# Nanobody swaps against a bacterial GIY-YIG nuclease family protein

The starting design was a 116-residue nanobody (VHH) that sat against the strands and C-terminal end of a bacterial GIY-YIG nuclease family protein, using all three CDRs and part of its framework.

Target sequence: MDGGLYLLLLRLDEPEEITVGRLGRFEFPSGYYIYVGRAKRGLYSRAARHRRGSKRPRWHIDYLRERADWVGVEVRFGQDGECELARKVAELPGAEELVPGFGSSDCGCRTHLFYFRKLPWEEM

Starting design: QVQLQESGGGLVQAGGSLRLSCAASGNVSNPNHMGWYRQAPGKEREFVAGIMGDIIFYADSVKGRFTISRDNAKNTVYLQMNSLKPEDTAVYYCAAYITSTRRSYWGQGTQVTVSS

Numbering is sequential along each chain and follows no antibody scheme. Binder Y37, M52, A95 and S104 surrounded target W121, while binder H33 and Y97 lay against target P120. Binder F57 covered a hydrophobic patch formed by target L7, L8, L9, I34 and V73. Salt bridges joined binder D54 to target K88 and binder D60 to target R51.

All structures and outcomes here were computed, not measured. Each variant was built from, and compared with, the best design up to that point, called the template.

## M52Q and A95S

From what the model said, M52Q with A95S likely diminished binding greatly. M52 in CDR2 had touched target I34, L92, P120 and W121, and A95 in CDR3 had met the same tryptophan. The variant could not be placed reliably on the target. Added polarity may have suited this nonpolar surface poorly, but neither swap was tested alone, and both were dropped.

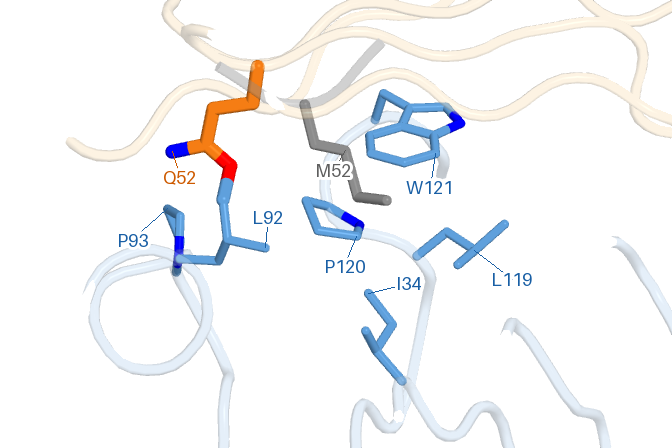
M52Q is shown among target I34, L92, P120 and W121, with the old side chain gray, the new one orange and target residues blue. In every panel, a dashed line is a polar contact in that particular model; only those that persist from model to model count as bonds in the text.

## Y97R

In the Y97R variant, the binder's predicted hold on the target was stronger. The CDR3 tyrosine had rested against target P120 and M124. Arginine kept P120 and traded M124 for target P93, while binder F47 gained contact with target W121. Its long aliphatic stem may have fitted well along the prolines. This variant became the template.

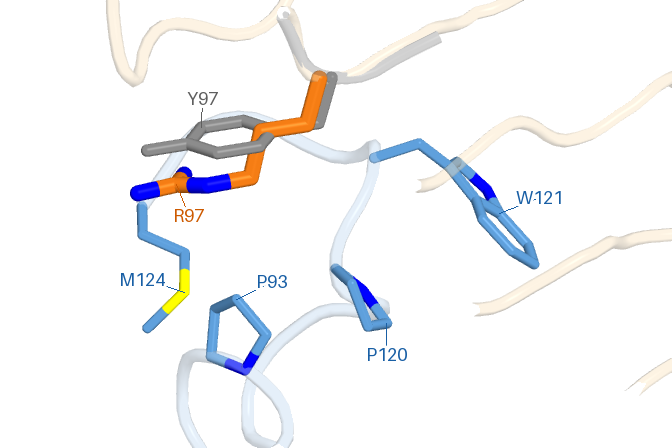
Y97R is shown with target P93, P120, W121 and M124.

## D54H and S104V

The form carrying D54H and S104V was predicted to perform far worse than the template. D54 in CDR2 had made a salt bridge with target K88 and a backbone hydrogen bond to target R76, whereas histidine only grazed R76. In CDR3, valine lay against target W121, E122 and E123 but lacked serine's hydrogen bond to the W121 backbone. Binder R97 also lost target P120. Either swap could have been responsible, and neither was kept.

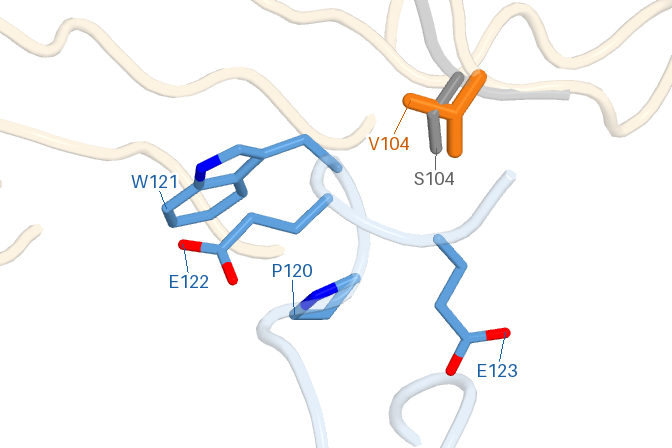
S104V is shown with target P120, W121, E122 and E123.

## M34A

With M34A, affinity for the target was expected to increase. This CDR1 position only brushed target W121, as either methionine or alanine, so the contacts did not explain the gain. The swap joined Y97R in the template.

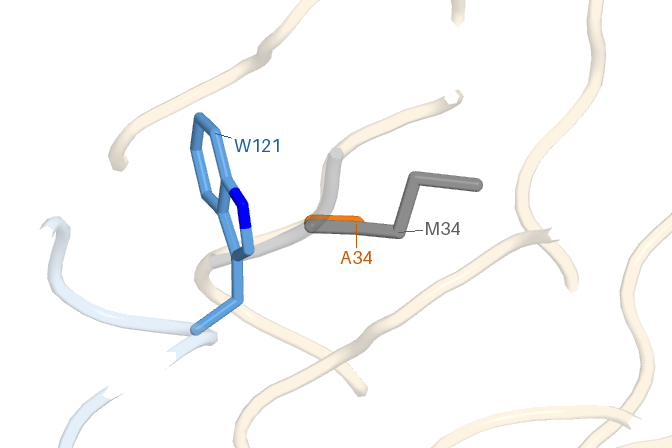
Binder M34A is shown beside target W121.

## G50E

Due to G50E, the modelled interaction was severely undermined. G50 in CDR2 had been just within reach of target W121, and the variant had no dependable docked structure. A long, charged side chain was probably hard to accommodate beside the indole ring. The template kept its glycine.

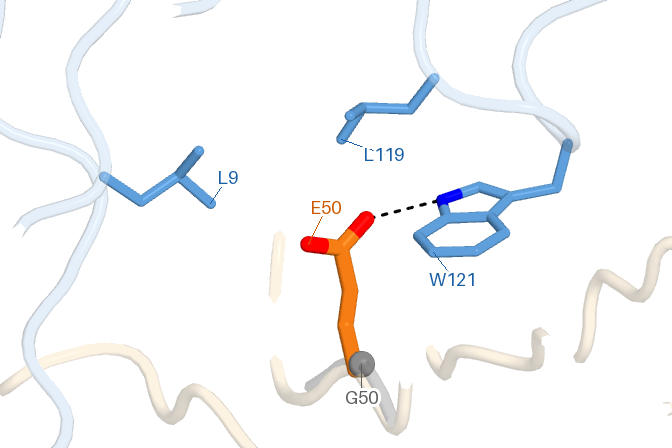
G50E is shown with target L9, L119 and W121.

## G50N

What G50N did to this binder was lower its predicted affinity. Asparagine made fuller contact with target W121, as did binder H33, and binder I55 reached target V89. However, binder Y37 lost its hydrogen bond to target E122, and binder F47 and M52 parted from target W121 and I34, respectively. Filling the space by the glycine seemed to displace useful neighbours, and the swap was dropped.

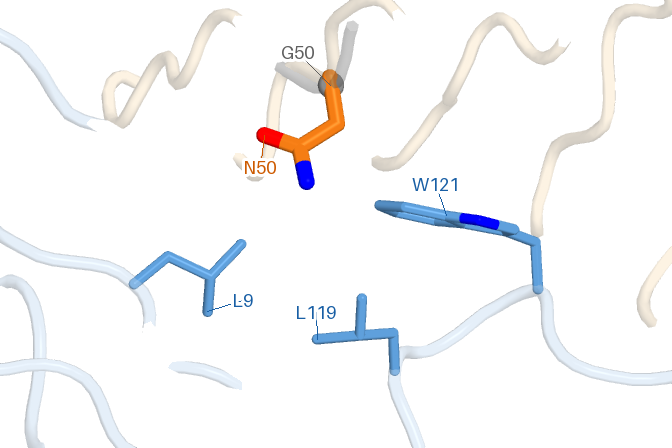
G50N is shown with target L9, L119 and W121.

## G35N and G50D

According to the model, G35N with G50D likely weakened binding by a wide margin. Both glycines had lightly touched target W121. Asparagine in CDR1 now pressed against it, while aspartate only skimmed target L119. Binder Y37 lost its hydrogen bonds to target W121 and E122, and binder H33 exchanged target P93 for L119. New contacts from binder I55 and K63 apparently did not compensate. The template was unchanged.

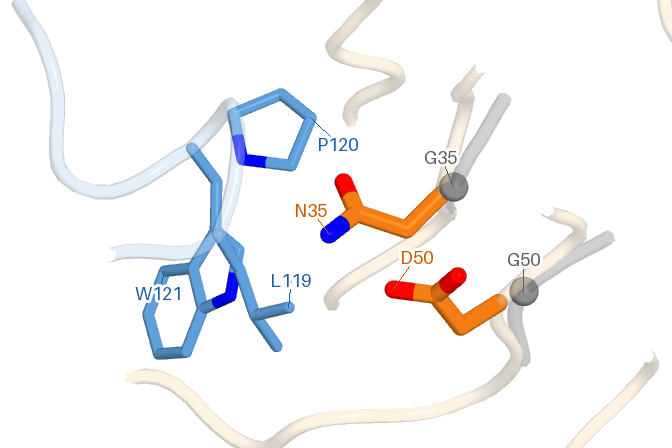
G35N and G50D are shown with target L119, P120 and W121.

## S104F

In the S104F variant, the computed hold on the target was much weaker. The template's serine had hydrogen-bonded to the backbone of target P120, W121 and E123. Phenylalanine spread over that stretch without making those bonds, while binder K63 lost target V73 and binder R97 lost target P93. The target backbone here appeared to prefer a small hydroxyl partner to more nonpolar surface. Serine stayed.

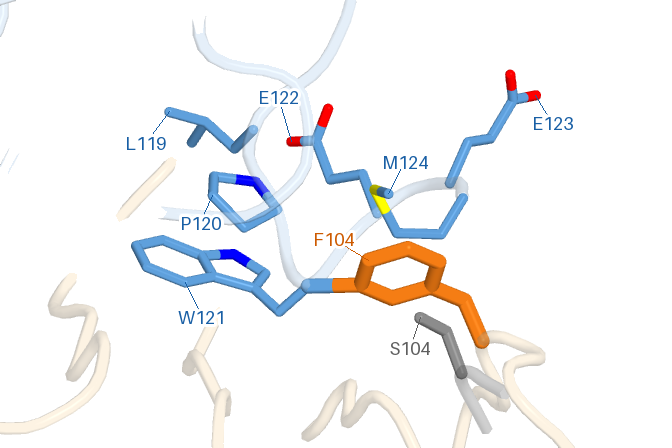
S104F is shown along target L119 through M124.

## F57L

Against the target, the F57L form was predicted to do worse than the template. The CDR2 phenylalanine had spanned target L7, L8, L9, I34 and V73, but leucine reached only target L9 and E74. Binder D60 and K63 gained hydrogen bonds to the target backbone, and binder S104 lost its bond to target P120. Leucine, though hydrophobic, probably lacked the breadth to cover the patch, and it was not kept.

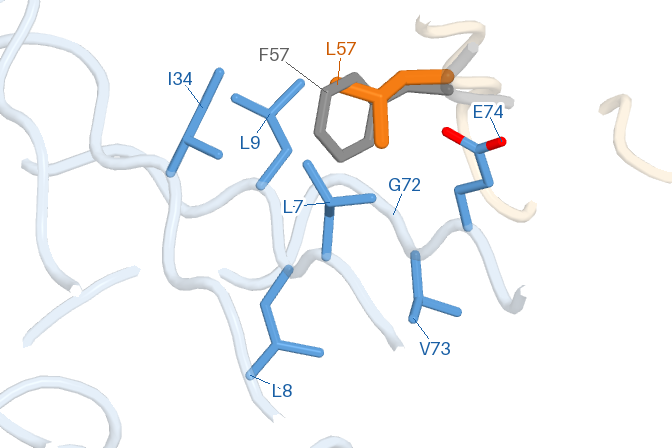
F57L is shown with target L7, L8, L9, I34, V73 and E74.

## D54E

With D54E, affinity was expected to stay about the same. Glutamate preserved the backbone hydrogen bond to target R76 and the salt bridge with target K88. It gave up the salt bridge that aspartate made with R76 in this template, while binder I55 picked up target V89. An acid of either length seemed adequate beside these basic residues. The template retained D54.

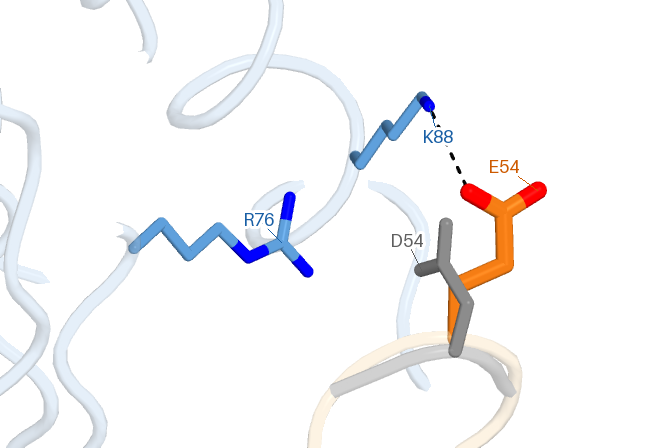
D54E is shown with target R76 and K88.

## Y58R

Y58R left the modelled interaction essentially undisturbed. The CDR2 tyrosine had made only glancing contact with target V71, G72 and V73, and arginine did likewise with the last two. Binder I56 lost its backbone hydrogen bond to target E74, and binder K63 lost target V73, at no evident cost. The position looked peripheral, and the swap was not adopted.

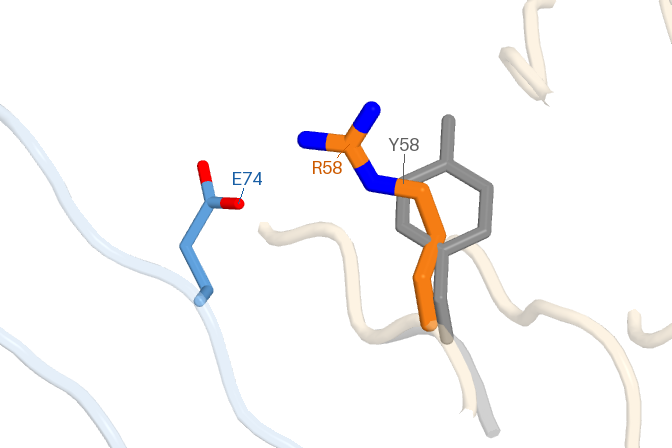
Y58R is shown near target E74.

## M52V

The effect of M52V was to lower predicted affinity sharply. Valine still met target L92, P120 and W121 but no longer reached target I34, and binder R97 lost target P93. Methionine's long, flexible chain probably bridged the target's strands and C-terminal segment in a way that a short, branched one could not. M52 stayed.

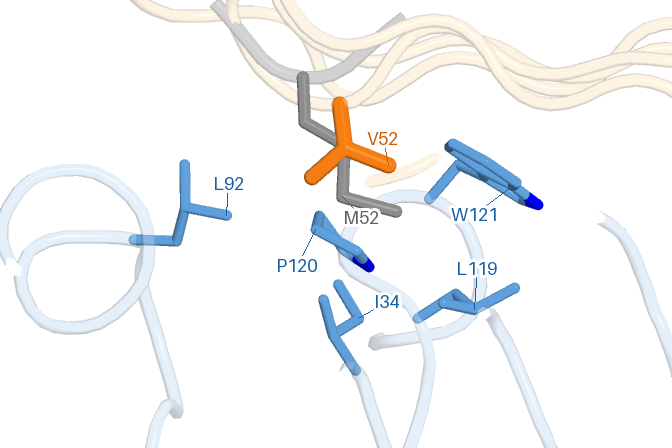
M52V is shown with target I34, L92, L119, P120 and W121.

## I55L

The model indicated that I55L likely diminished binding. Isoleucine in CDR2 had leaned on target L7, whereas leucine met target V89, and nearby binder F57 lost target L8. Because the two side chains are isomers, the difference pointed to the shape of the branch. Isoleucine was retained.

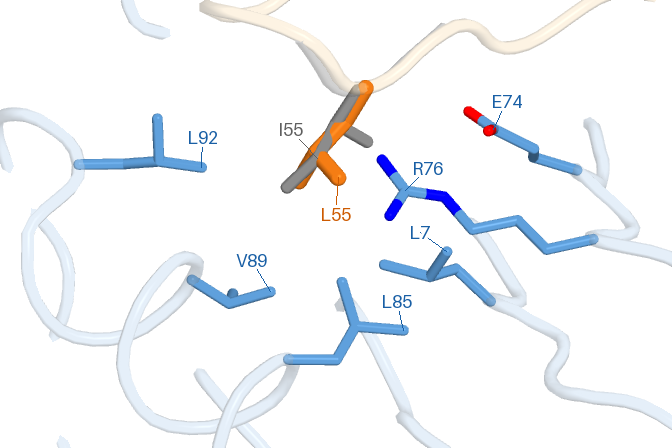
I55L is shown with target L7, L85, V89 and L92.

## M52H and D54Q

In the variant with M52H and D54Q, the binder's predicted hold was far weaker. No trustworthy binding arrangement emerged, so the new contacts were unknown. Histidine put a polar ring where methionine had met target I34, L92, P120 and W121, and glutamine removed the charge that had paired with target R76 and K88. Either could have hurt, and both were discarded.

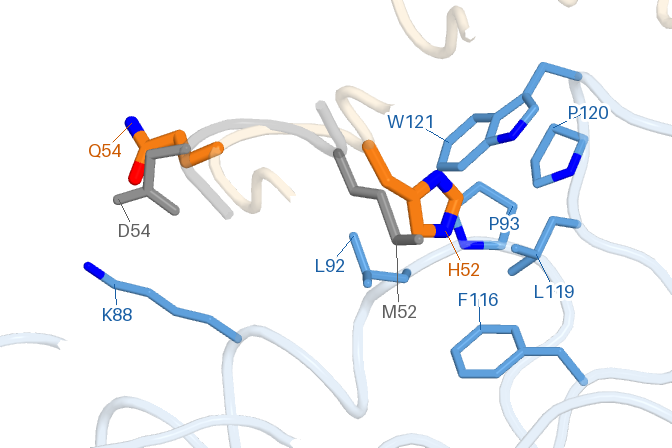
M52H and D54Q are shown with target K88, L92, P120 and W121.

## G35K and F57Q

The form with G35K and F57Q performed far worse than the template in the prediction. It too lacked a reliable position on the target. Lysine added bulk and charge where glycine had grazed target W121, and glutamine replaced the ring covering the hydrophobic patch around target L9. Both were plausible liabilities, and neither was carried forward.

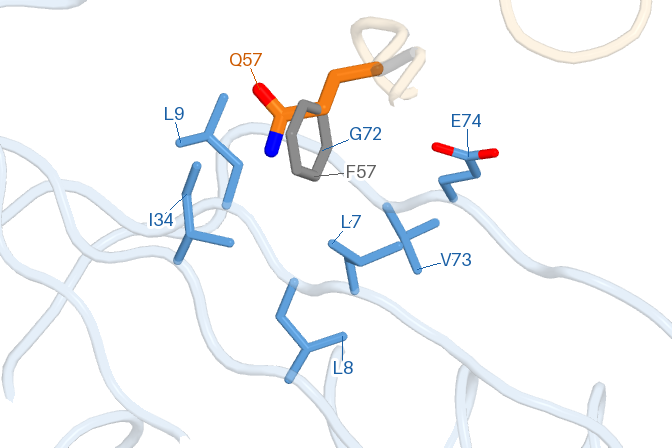
F57Q is shown with target L7, L8, L9, I34 and V73, with the variant laid onto the template's pose.

## T99S

In the event of T99S, predicted affinity stayed roughly put. Neither threonine nor serine at this CDR3 position touched the target consistently, so losing a methyl group presumably mattered little. The template kept T99.

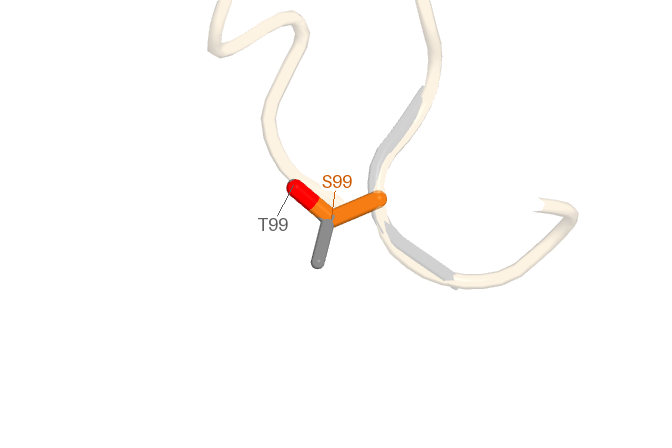
T99S is shown with no target residue close enough to draw.

## R97I

Due to R97I, the computed interaction was badly undermined. Arginine had lain along target P93 and P120, but isoleucine only brushed target P120 and W121, although binder I55 gained target V89. Both tyrosine and arginine had made firm contact with P120, which suggested that this position needed reach more than hydrophobicity. R97 stayed.

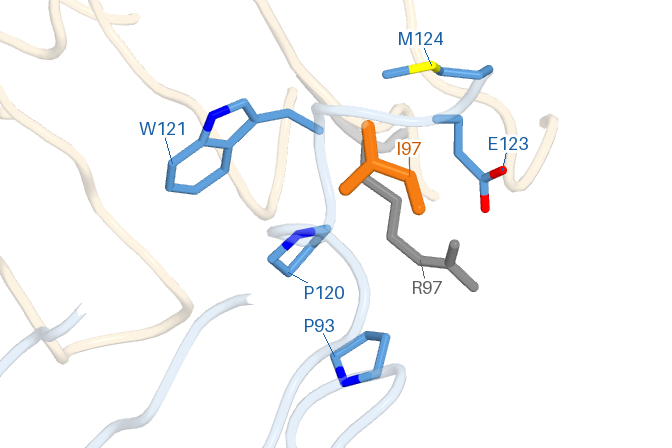
R97I is shown with target P93, P120, W121 and E123.

## G35A and I51Y

Together, G35A and I51Y raised this binder's predicted affinity. Alanine in CDR1 settled against target W121, which glycine had only grazed, while binder position 51 in CDR2 remained at the fringe of that residue. Binder H33 also gained W121, and binder R97 formed a hydrogen bond to the backbone of target E123. Binder K63 and S104 lost their packing against target V73 and W121, respectively. The added methyl may have filled a small gap, but neither swap was isolated, so the credit belonged to the pair. Both entered the template.

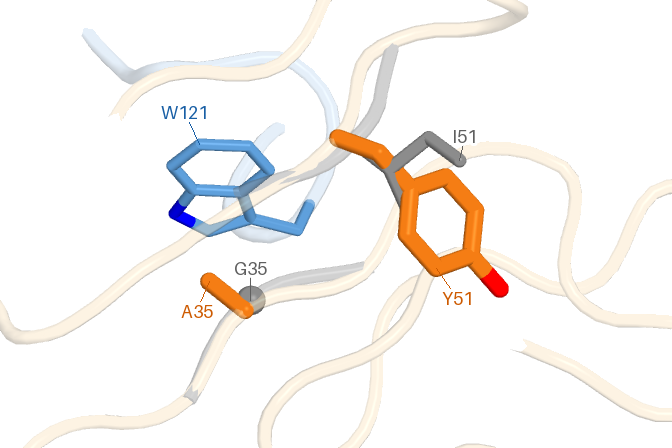
Binder G35A and I51Y are shown with target W121.

## The design with M34A, G35A, I51Y and Y97R

The best design overall carried these four swaps. It was predicted to bind far better than the start, and its interface was modelled with confidence.

Final design: QVQLQESGGGLVQAGGSLRLSCAASGNVSNPNHAAWYRQAPGKEREFVAGYMGDIIFYADSVKGRFTISRDNAKNTVYLQMNSLKPEDTAVYYCAARITSTRRSYWGQGTQVTVSS

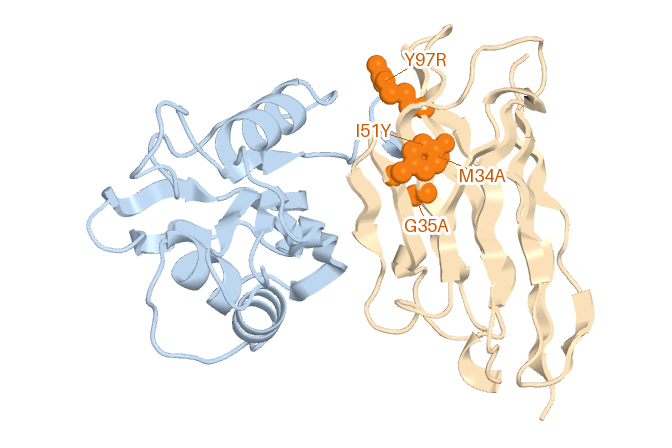
The whole final complex is shown with the target pale blue, the binder pale orange and the side chains that differ from the start as orange spheres.

## What this target wanted from a binder

The predictions favored a close, largely nonpolar enclosure of target W121, built from binder H33, A35, Y37, F47, M52 and A95. Binder position 50 did best as glycine, and position 52 as a long, flexible methionine. Alanine at binder position 35 was favored together with tyrosine at 51, while variants with asparagine or lysine at 35 fared poorly, each alongside another swap. Alanine at binder position 34 helped for reasons the contacts did not reveal.

On the target's hydrophobic strands, the predictions favored the broad ring of binder F57 and the branching of binder I55. They also favored an acid at binder position 54 facing target R76 and K88, a long arginine at binder position 97 along target P93 and P120, and a small hydrogen-bonding serine at binder position 104. Binder D60 kept its salt bridge with target R51 but was never varied, and binder positions 58 and 99 tolerated the swaps tried.

The changes to avoid, on these predictions, were larger polar or charged side chains crowding target W121, shorter side chains at binder positions 52, 57 and 97, and hydrophobic bulk in place of the hydrogen bonds made by binder S104.